# Substitutions in a minibinder against a MORN repeat variant

The target is a MORN repeat variant from Pontivivens.

Target sequence: MRALILAGLVALPAAAQEGKDIPREEWMERVLGNSIHYSIDGNYIGREFWLPDGRSVRYQTPDGFCQDGRWTEFEGTYCFAWPGSIVCARHVEEADGTLSFPPVDSGGQPLDEAVQQGEIVEGGFTCEPGLTS

Starting binder sequence: FFKEFLPGLDADEAERLLRKVKRGEATEEDAMKFADRYGTEKLPELKFVADELGITHEQFKELAKMIREAYAKIMARR

The two are predicted to dock like this:
């Protein structure tokens, strides 16, 4: 059985293969209870805990701003409801295994904004008491 | 949650529609009323309510199809 996993090295996507949207069920299996650390061009911009309830996210910036919101998914578009706003993105796994998050409008149309990259880090985090009010 | 996070969507109206969906009782008239008031632009907000009510992904997909078809009919009349 483990030899079949090693044979996956032969089946690894070629570096030239384009990224693929991650199906909702696979995404949830990977991120629920864990956090995504976001960056743009290698610069960390914040982290996002996907709470085990399967509905909530917690976002924290490097300067300590922290808030909870909700997420939903429809037709490959993931939308996040924050107080007073909704923002959306796709979840893409690139050929080299890295994660990218192209911003889109609620209808899934690309926005002319920076594409974030991310890494799934095991575990969640809590906001400091003075950061969530 | 709905009052603070979903501006522009009447949460009570959305909940009534989605409870019909959960029971398998949503009709074309229901979809027409939603599409007439909100178009298709509020489907993400509606999905947030659907998630709270335990509507399955497949149930929502069917509802969204009904709403899009209803909206197309509305636009054809304008």

All structures here are computed, and every change in binding reflects a model's prediction for that variant rather than a measurement.

## Variant 1: F5->Y

F5, in a binder loop, rests against the target's A81 and P83. With tyrosine there, predicted binding is essentially unchanged. Y5 keeps P83 and trades A81 for W82, so the two rings seem to serve about equally. The starting design remains the baseline.

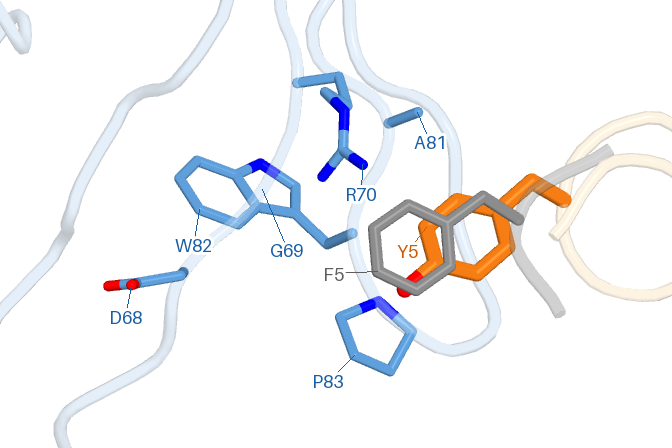
F5->Y near the target's A81, W82 and P83, with the old side chain in gray, the new one in orange and target residues in blue. The close-ups each come from a single predicted structure, whose polar contacts are dashed; a bond that most other predictions lack is treated as absent in the text.

## Variant 2: R68->L

R68, in binder helix 4, forms a salt bridge with E75 in a target loop. Leucine is predicted to destabilize the complex, and the variant cannot be placed reliably. A likely cause is that a nonpolar side chain cannot pair with the glutamate. R68 stays.

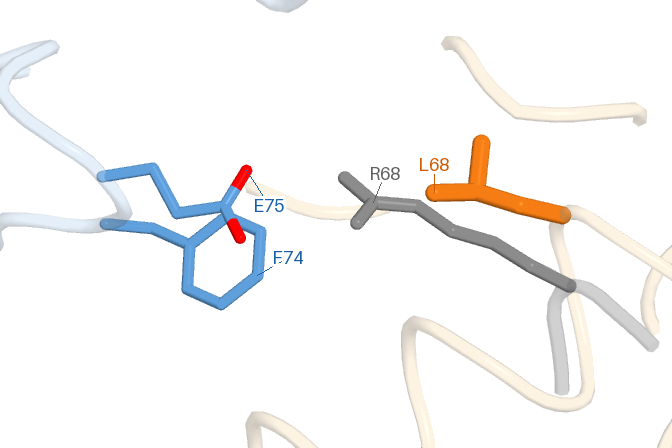
R68->L beside the target's F74 and E75.

## Variant 3: D51->E

D51, in binder helix 3, hydrogen bonds to T72 on a target strand. Lengthening it to glutamate makes little difference to predicted binding. E51 keeps that bond and adds a salt bridge to the target's R70, but binder E45 loses touch with target I86, perhaps offsetting the gain. The baseline keeps D51.

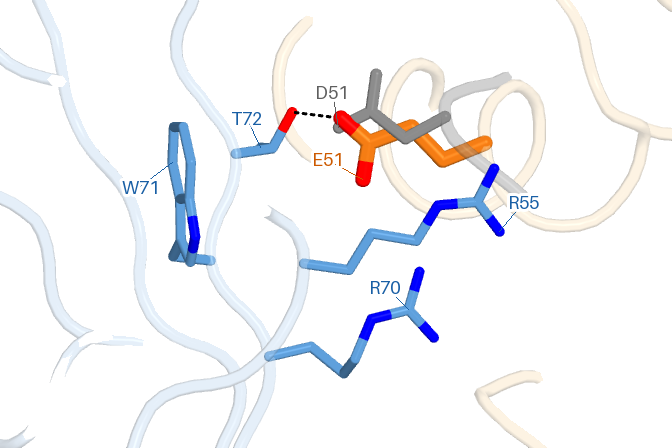
D51->E with the target's R55, R70, W71 and T72.

## Variant 4: E45->V and F48->G

Both positions lie in binder helix 3. E45 leans on the target's I86, while F48 lies across the strand residues R70, W71, T72, C79, F80 and A81. Predicted binding holds about level.

V45 only grazes target S106, and G48 only grazes T72. The binder shifts, bringing its F1 against target A81 and its F2 against R70 and W71, while some other contacts lapse. These rings may make up for the missing one. Neither substitution is kept.

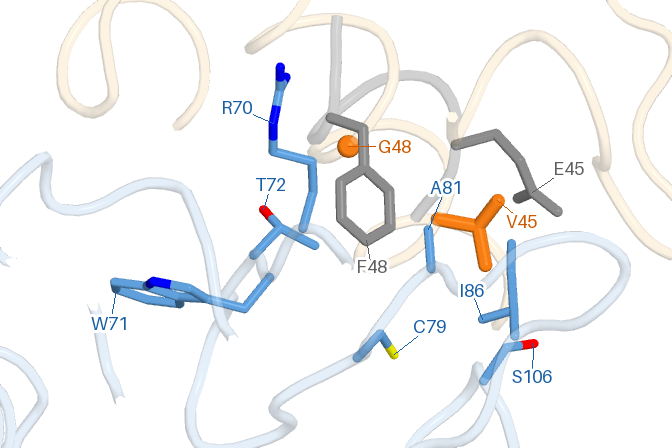
F48->G and E45->V among the target's R70, W71, T72, C79, A81, I86 and S106.

## Variant 5: E45->D and E52->R

In helix 3, the binder's E45 touches target I86, and its E52 forms salt bridges with target R55 and R70. Together, the substitutions are predicted to destabilize the complex severely. No dependable pose emerges. An arginine facing other arginines would plausibly be repelled, though the shorter D45 may share the blame. Both are discarded.

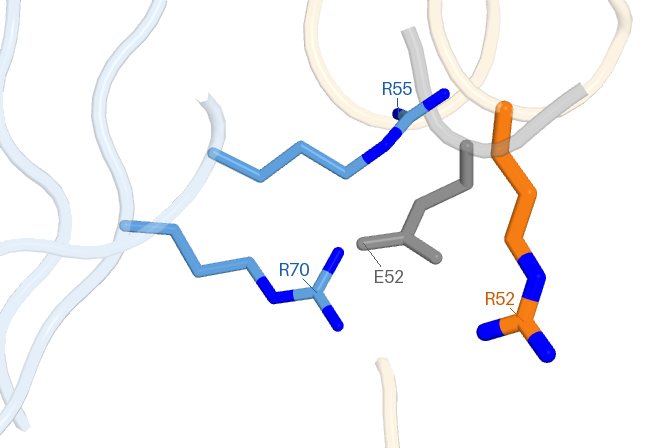
E52->R next to the target's R55 and R70.

## Variant 6: F5->Y and L43->I

The binder's loop residue F5 contacts target A81 and P83, whereas L43 in helix 3 has no consistent partner. Predicted binding is improved, and this variant becomes the baseline.

Y5 now spans target A81, W82 and P83, I43 meets F74, and binder F48 extends its reach to I86. Since F5->Y alone is neutral, the gain probably depends on I43, alone or together with the tyrosine. Its different branching may present a better nonpolar surface to the F74 ring.

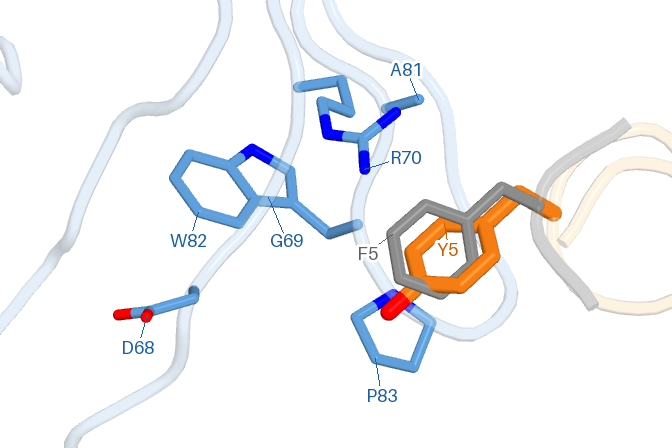
F5->Y with the target's R70, A81, W82 and P83.

## Variant 7: F48->T

The binder's F48 covers the target strands at R70 to T72, C79 to A81 and I86. Threonine sharply reduces predicted binding and leaves the binder's placement uncertain. A small polar side chain probably cannot cover this broad patch. Glycine is tolerated in variant 4, but with a second substitution and a shifted pose, so the ring may be dispensable only when other residues step in. F48 is retained.

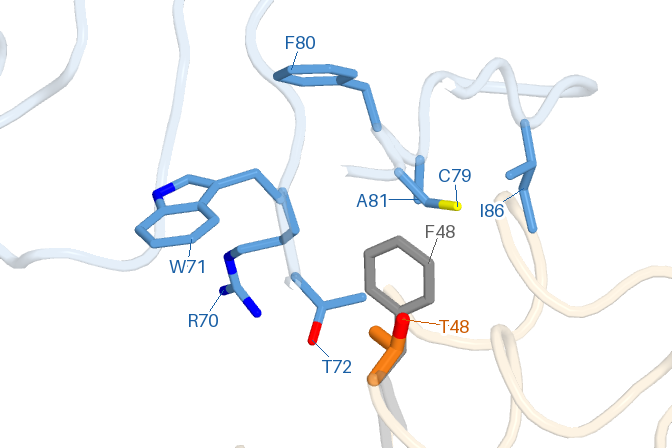
F48->T laid onto the baseline pose, with the target's R70, W71, T72, C79, F80, A81 and I86.

## Variant 8: A26->V and K73->E

Neither the binder's A26, in a loop, nor its K73, in helix 4, makes lasting contact with the target. The pair leaves predicted binding about where it is. V26 and E73 also find no steady partner, which likely explains why even a charge reversal passes unnoticed. The baseline stands.

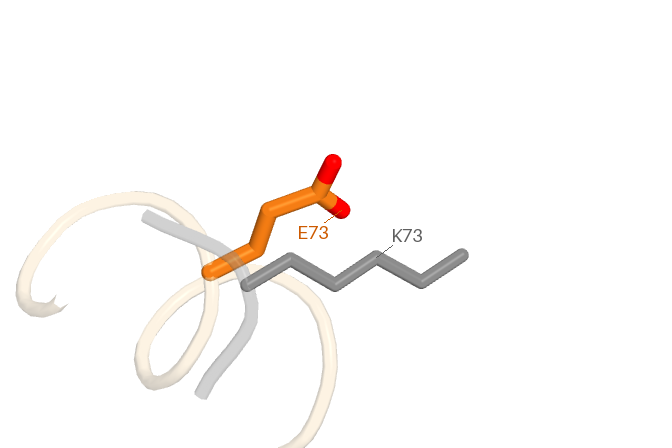
K73->E, with no target residue near enough to be drawn.

## Variant 9: Y5->H and F48->K

The binder's Y5 sits on target A81, W82 and P83, and its F48 on the adjoining strand surface, including R70. Predicted binding falls steeply, and the model gives no trustworthy arrangement. Lysine would put a positive charge near R70 on a patch that suits a ring, while histidine is smaller and more polar than tyrosine. Their effects cannot be separated, and neither is adopted.

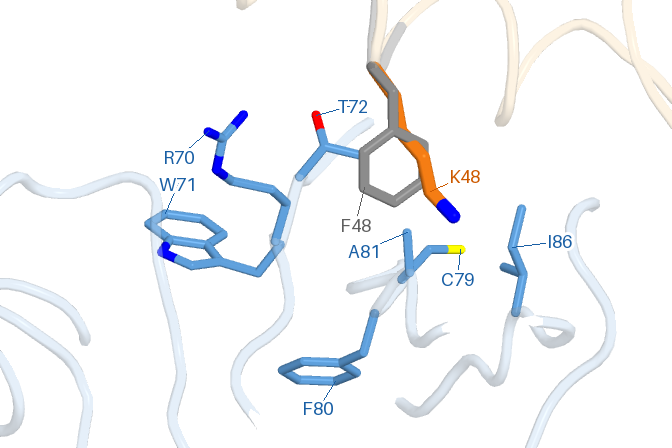
F48->K laid onto the baseline pose, among the target's R70, W71, T72, C79, F80, A81 and I86.

## Variant 10: L6->W

L6, in a binder loop, just brushes the target's I86. Tryptophan has no clear effect on predicted binding. W6 makes no stable contact, and the backbone of binder E41 loses a hydrogen bond to target S106. The extra bulk appears to go unused, and L6 stays.

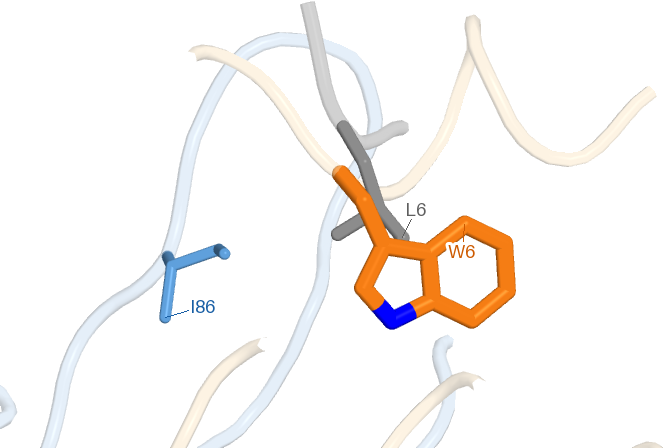
L6->W near the target's I86.

## Variant 11: Y5->V and I43->L

The binder's Y5 lies against target A81, W82 and P83, and its I43 against F74. This combination is predicted to destabilize the complex. V5 only skims the target from A81 to I86, and L43 again lacks a regular partner. Thinner packing at either site could account for the loss, so Y5 and I43 both remain.

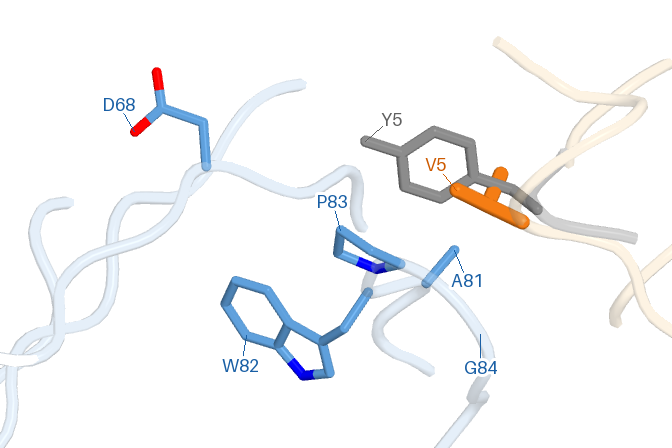
Y5->V alongside the target's A81, W82, P83 and G84.

## Variant 12: P44->G

P44, early in binder helix 3, presses against S106 in a target loop. Glycine is predicted to stabilize the complex greatly, giving a new baseline.

G44 hydrogen bonds to S106, including backbone to backbone. Binder E41 gains a backbone bond to target G107, although it also comes near the like-charged D105, and binder L6 settles on target I86. Proline has no backbone NH to donate, so glycine probably helps both by supplying one and by letting the chains approach closely.

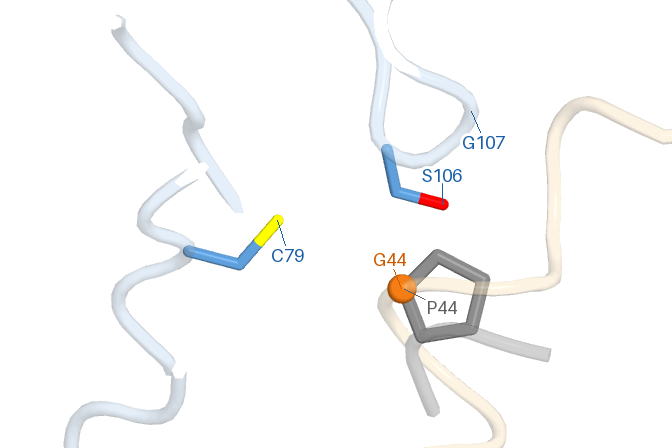
P44->G with the target's C79, S106 and G107.

## Variant 13: E41->K and H57->E

The binder's loop residue E41 bonds through its backbone to target S106 and G107, with its charge close to D105. H57, in helix 4, lightly touches target F74. No real change in binding is predicted.

K41 keeps the backbone bonds and removes the like-charge pairing, but E57 creates another with target E73. Binder E45 also loses its backbone bond to S106. These effects might cancel or might each be small. Neither substitution carries forward.

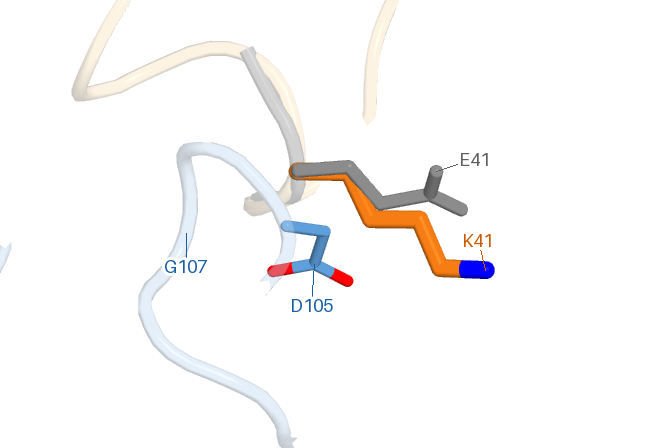
E41->K beside the target's D105 and G107.

## Variant 14: E41->K

Here lysine alone replaces the binder's E41, which lies near target D105 and bonds to S106 and G107. Predicted binding is again unchanged. The backbone bonds persist, and no salt bridge to D105 appears. This position seems to work through its main chain, with little regard for charge, and E41 stays.

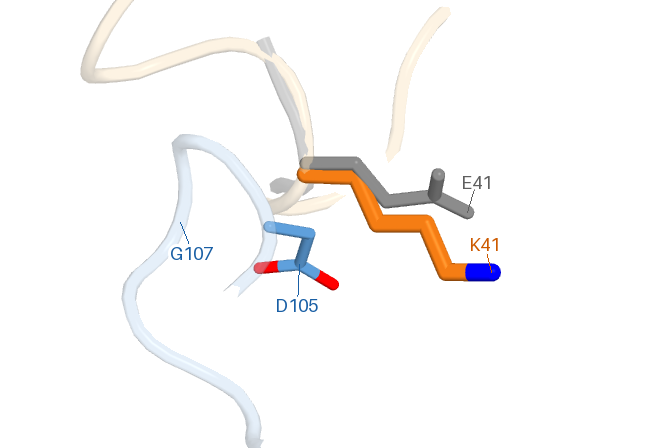
E41->K on its own, with the target's D105 and G107.

## Variant 15: K61->R and R68->Y

In binder helix 4, K61 lies along target F74 and R68 pairs with E75. Predicted binding is reduced.

R61 keeps the F74 contact and takes over the salt bridge to E75, while Y68 hydrogen bonds to the backbone of target G107. Binder E41 loses its own bond to G107, and binder E45 swaps its backbone bond to S106 for a side-chain one. Together with variant 2, this suggests that R68 is hard to replace, although R61 is not tested alone. The baseline keeps K61 and R68.

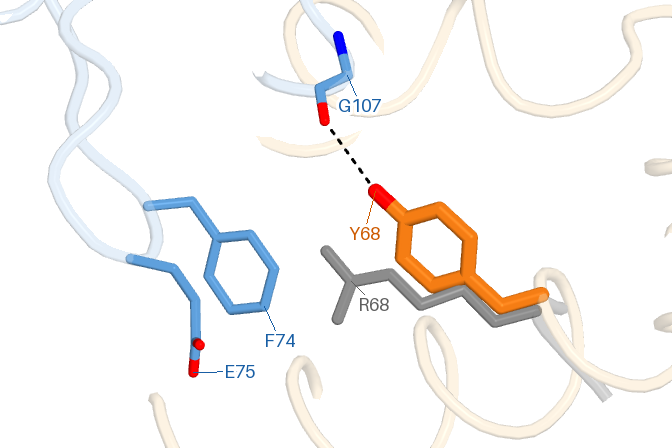
R68->Y near the target's F74, E75 and G107.

## Variant 16: E45->T

E45, in binder helix 3, contacts target I86 and bonds through its backbone to S106. Threonine improves predicted binding and joins the baseline.

T45 preserves both interactions and adds a side-chain hydrogen bond to S106. Binder P7 now rests on target S85 and I86, while binder L6 leaves I86. Threonine probably suits this spot because it offers a methyl group for packing and a hydroxyl for bonding, a combination that the valine and aspartate tried earlier both lack.

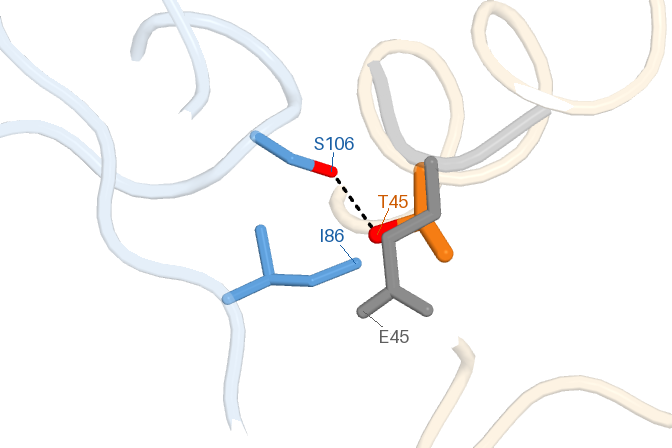
E45->T with the target's I86 and S106.

## Variant 17: D51->N

The binder's D51 hydrogen bonds to target T72 from helix 3. Its neutral counterpart, asparagine, is predicted to destabilize the complex. N51 still bonds to T72, but binder K47 loses its bond to the backbone of target E73. Because glutamate is tolerated in variant 3, the negative charge may be what matters, perhaps by positioning K47 or complementing target R70. D51 is kept.

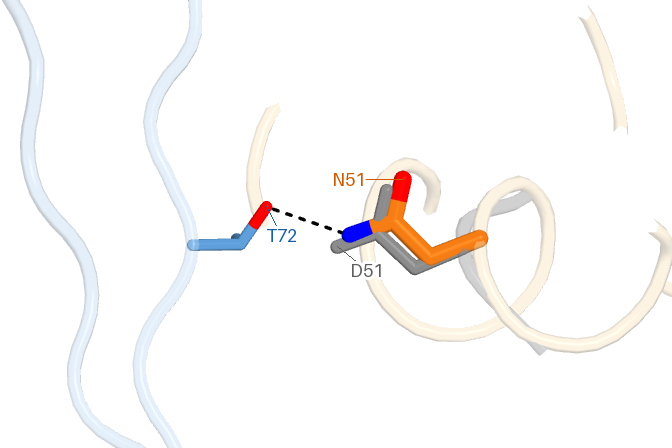
D51->N next to the target's T72.

## The final design

The best design is variant 16, which carries F5->Y, L43->I, P44->G and E45->T. Its predicted binding is greatly improved over the start, and its interface is modelled with confidence.

Final binder sequence: FFKEYLPGLDADEAERLLRKVKRGEATEEDAMKFADRYGTEKIGTLKFVADELGITHEQFKELAKMIREAYAKIMARR

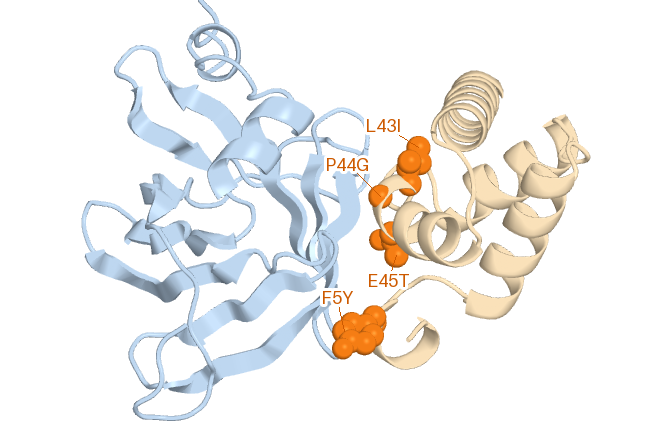
The final complex, with the target in pale blue, the binder in pale orange and the side chains that differ from the start as orange spheres.

## What this target wants from a binder

The predictions favor nonpolar cover for the target's strands. The binder's F48 lies over R70 to T72, C79 to A81 and I86, and an aromatic residue at binder position 5 covers A81 to P83. The target's F74 is met by binder I43, along with H57, F60, K61 and A64.

At the target's S106 and G107, the predictions favor close hydrogen bonding. Glycine at binder position 44 brings the largest gain, threonine at 45 adds another, and position 41 contributes its backbone with either charge.

Around these patches, they favor an acid at binder position 51 by target T72, with binder K47 bonding to T72 and E73. They also support keeping binder E52 opposite target R70 and binder R68 opposite target E75.

The choices to avoid are proline at binder position 44, threonine at 48, asparagine at 51 and loss of the arginine at 68. Positive charge at 48 or 52 and valine or histidine at 5 also look unfavorable, though each is seen only alongside another substitution.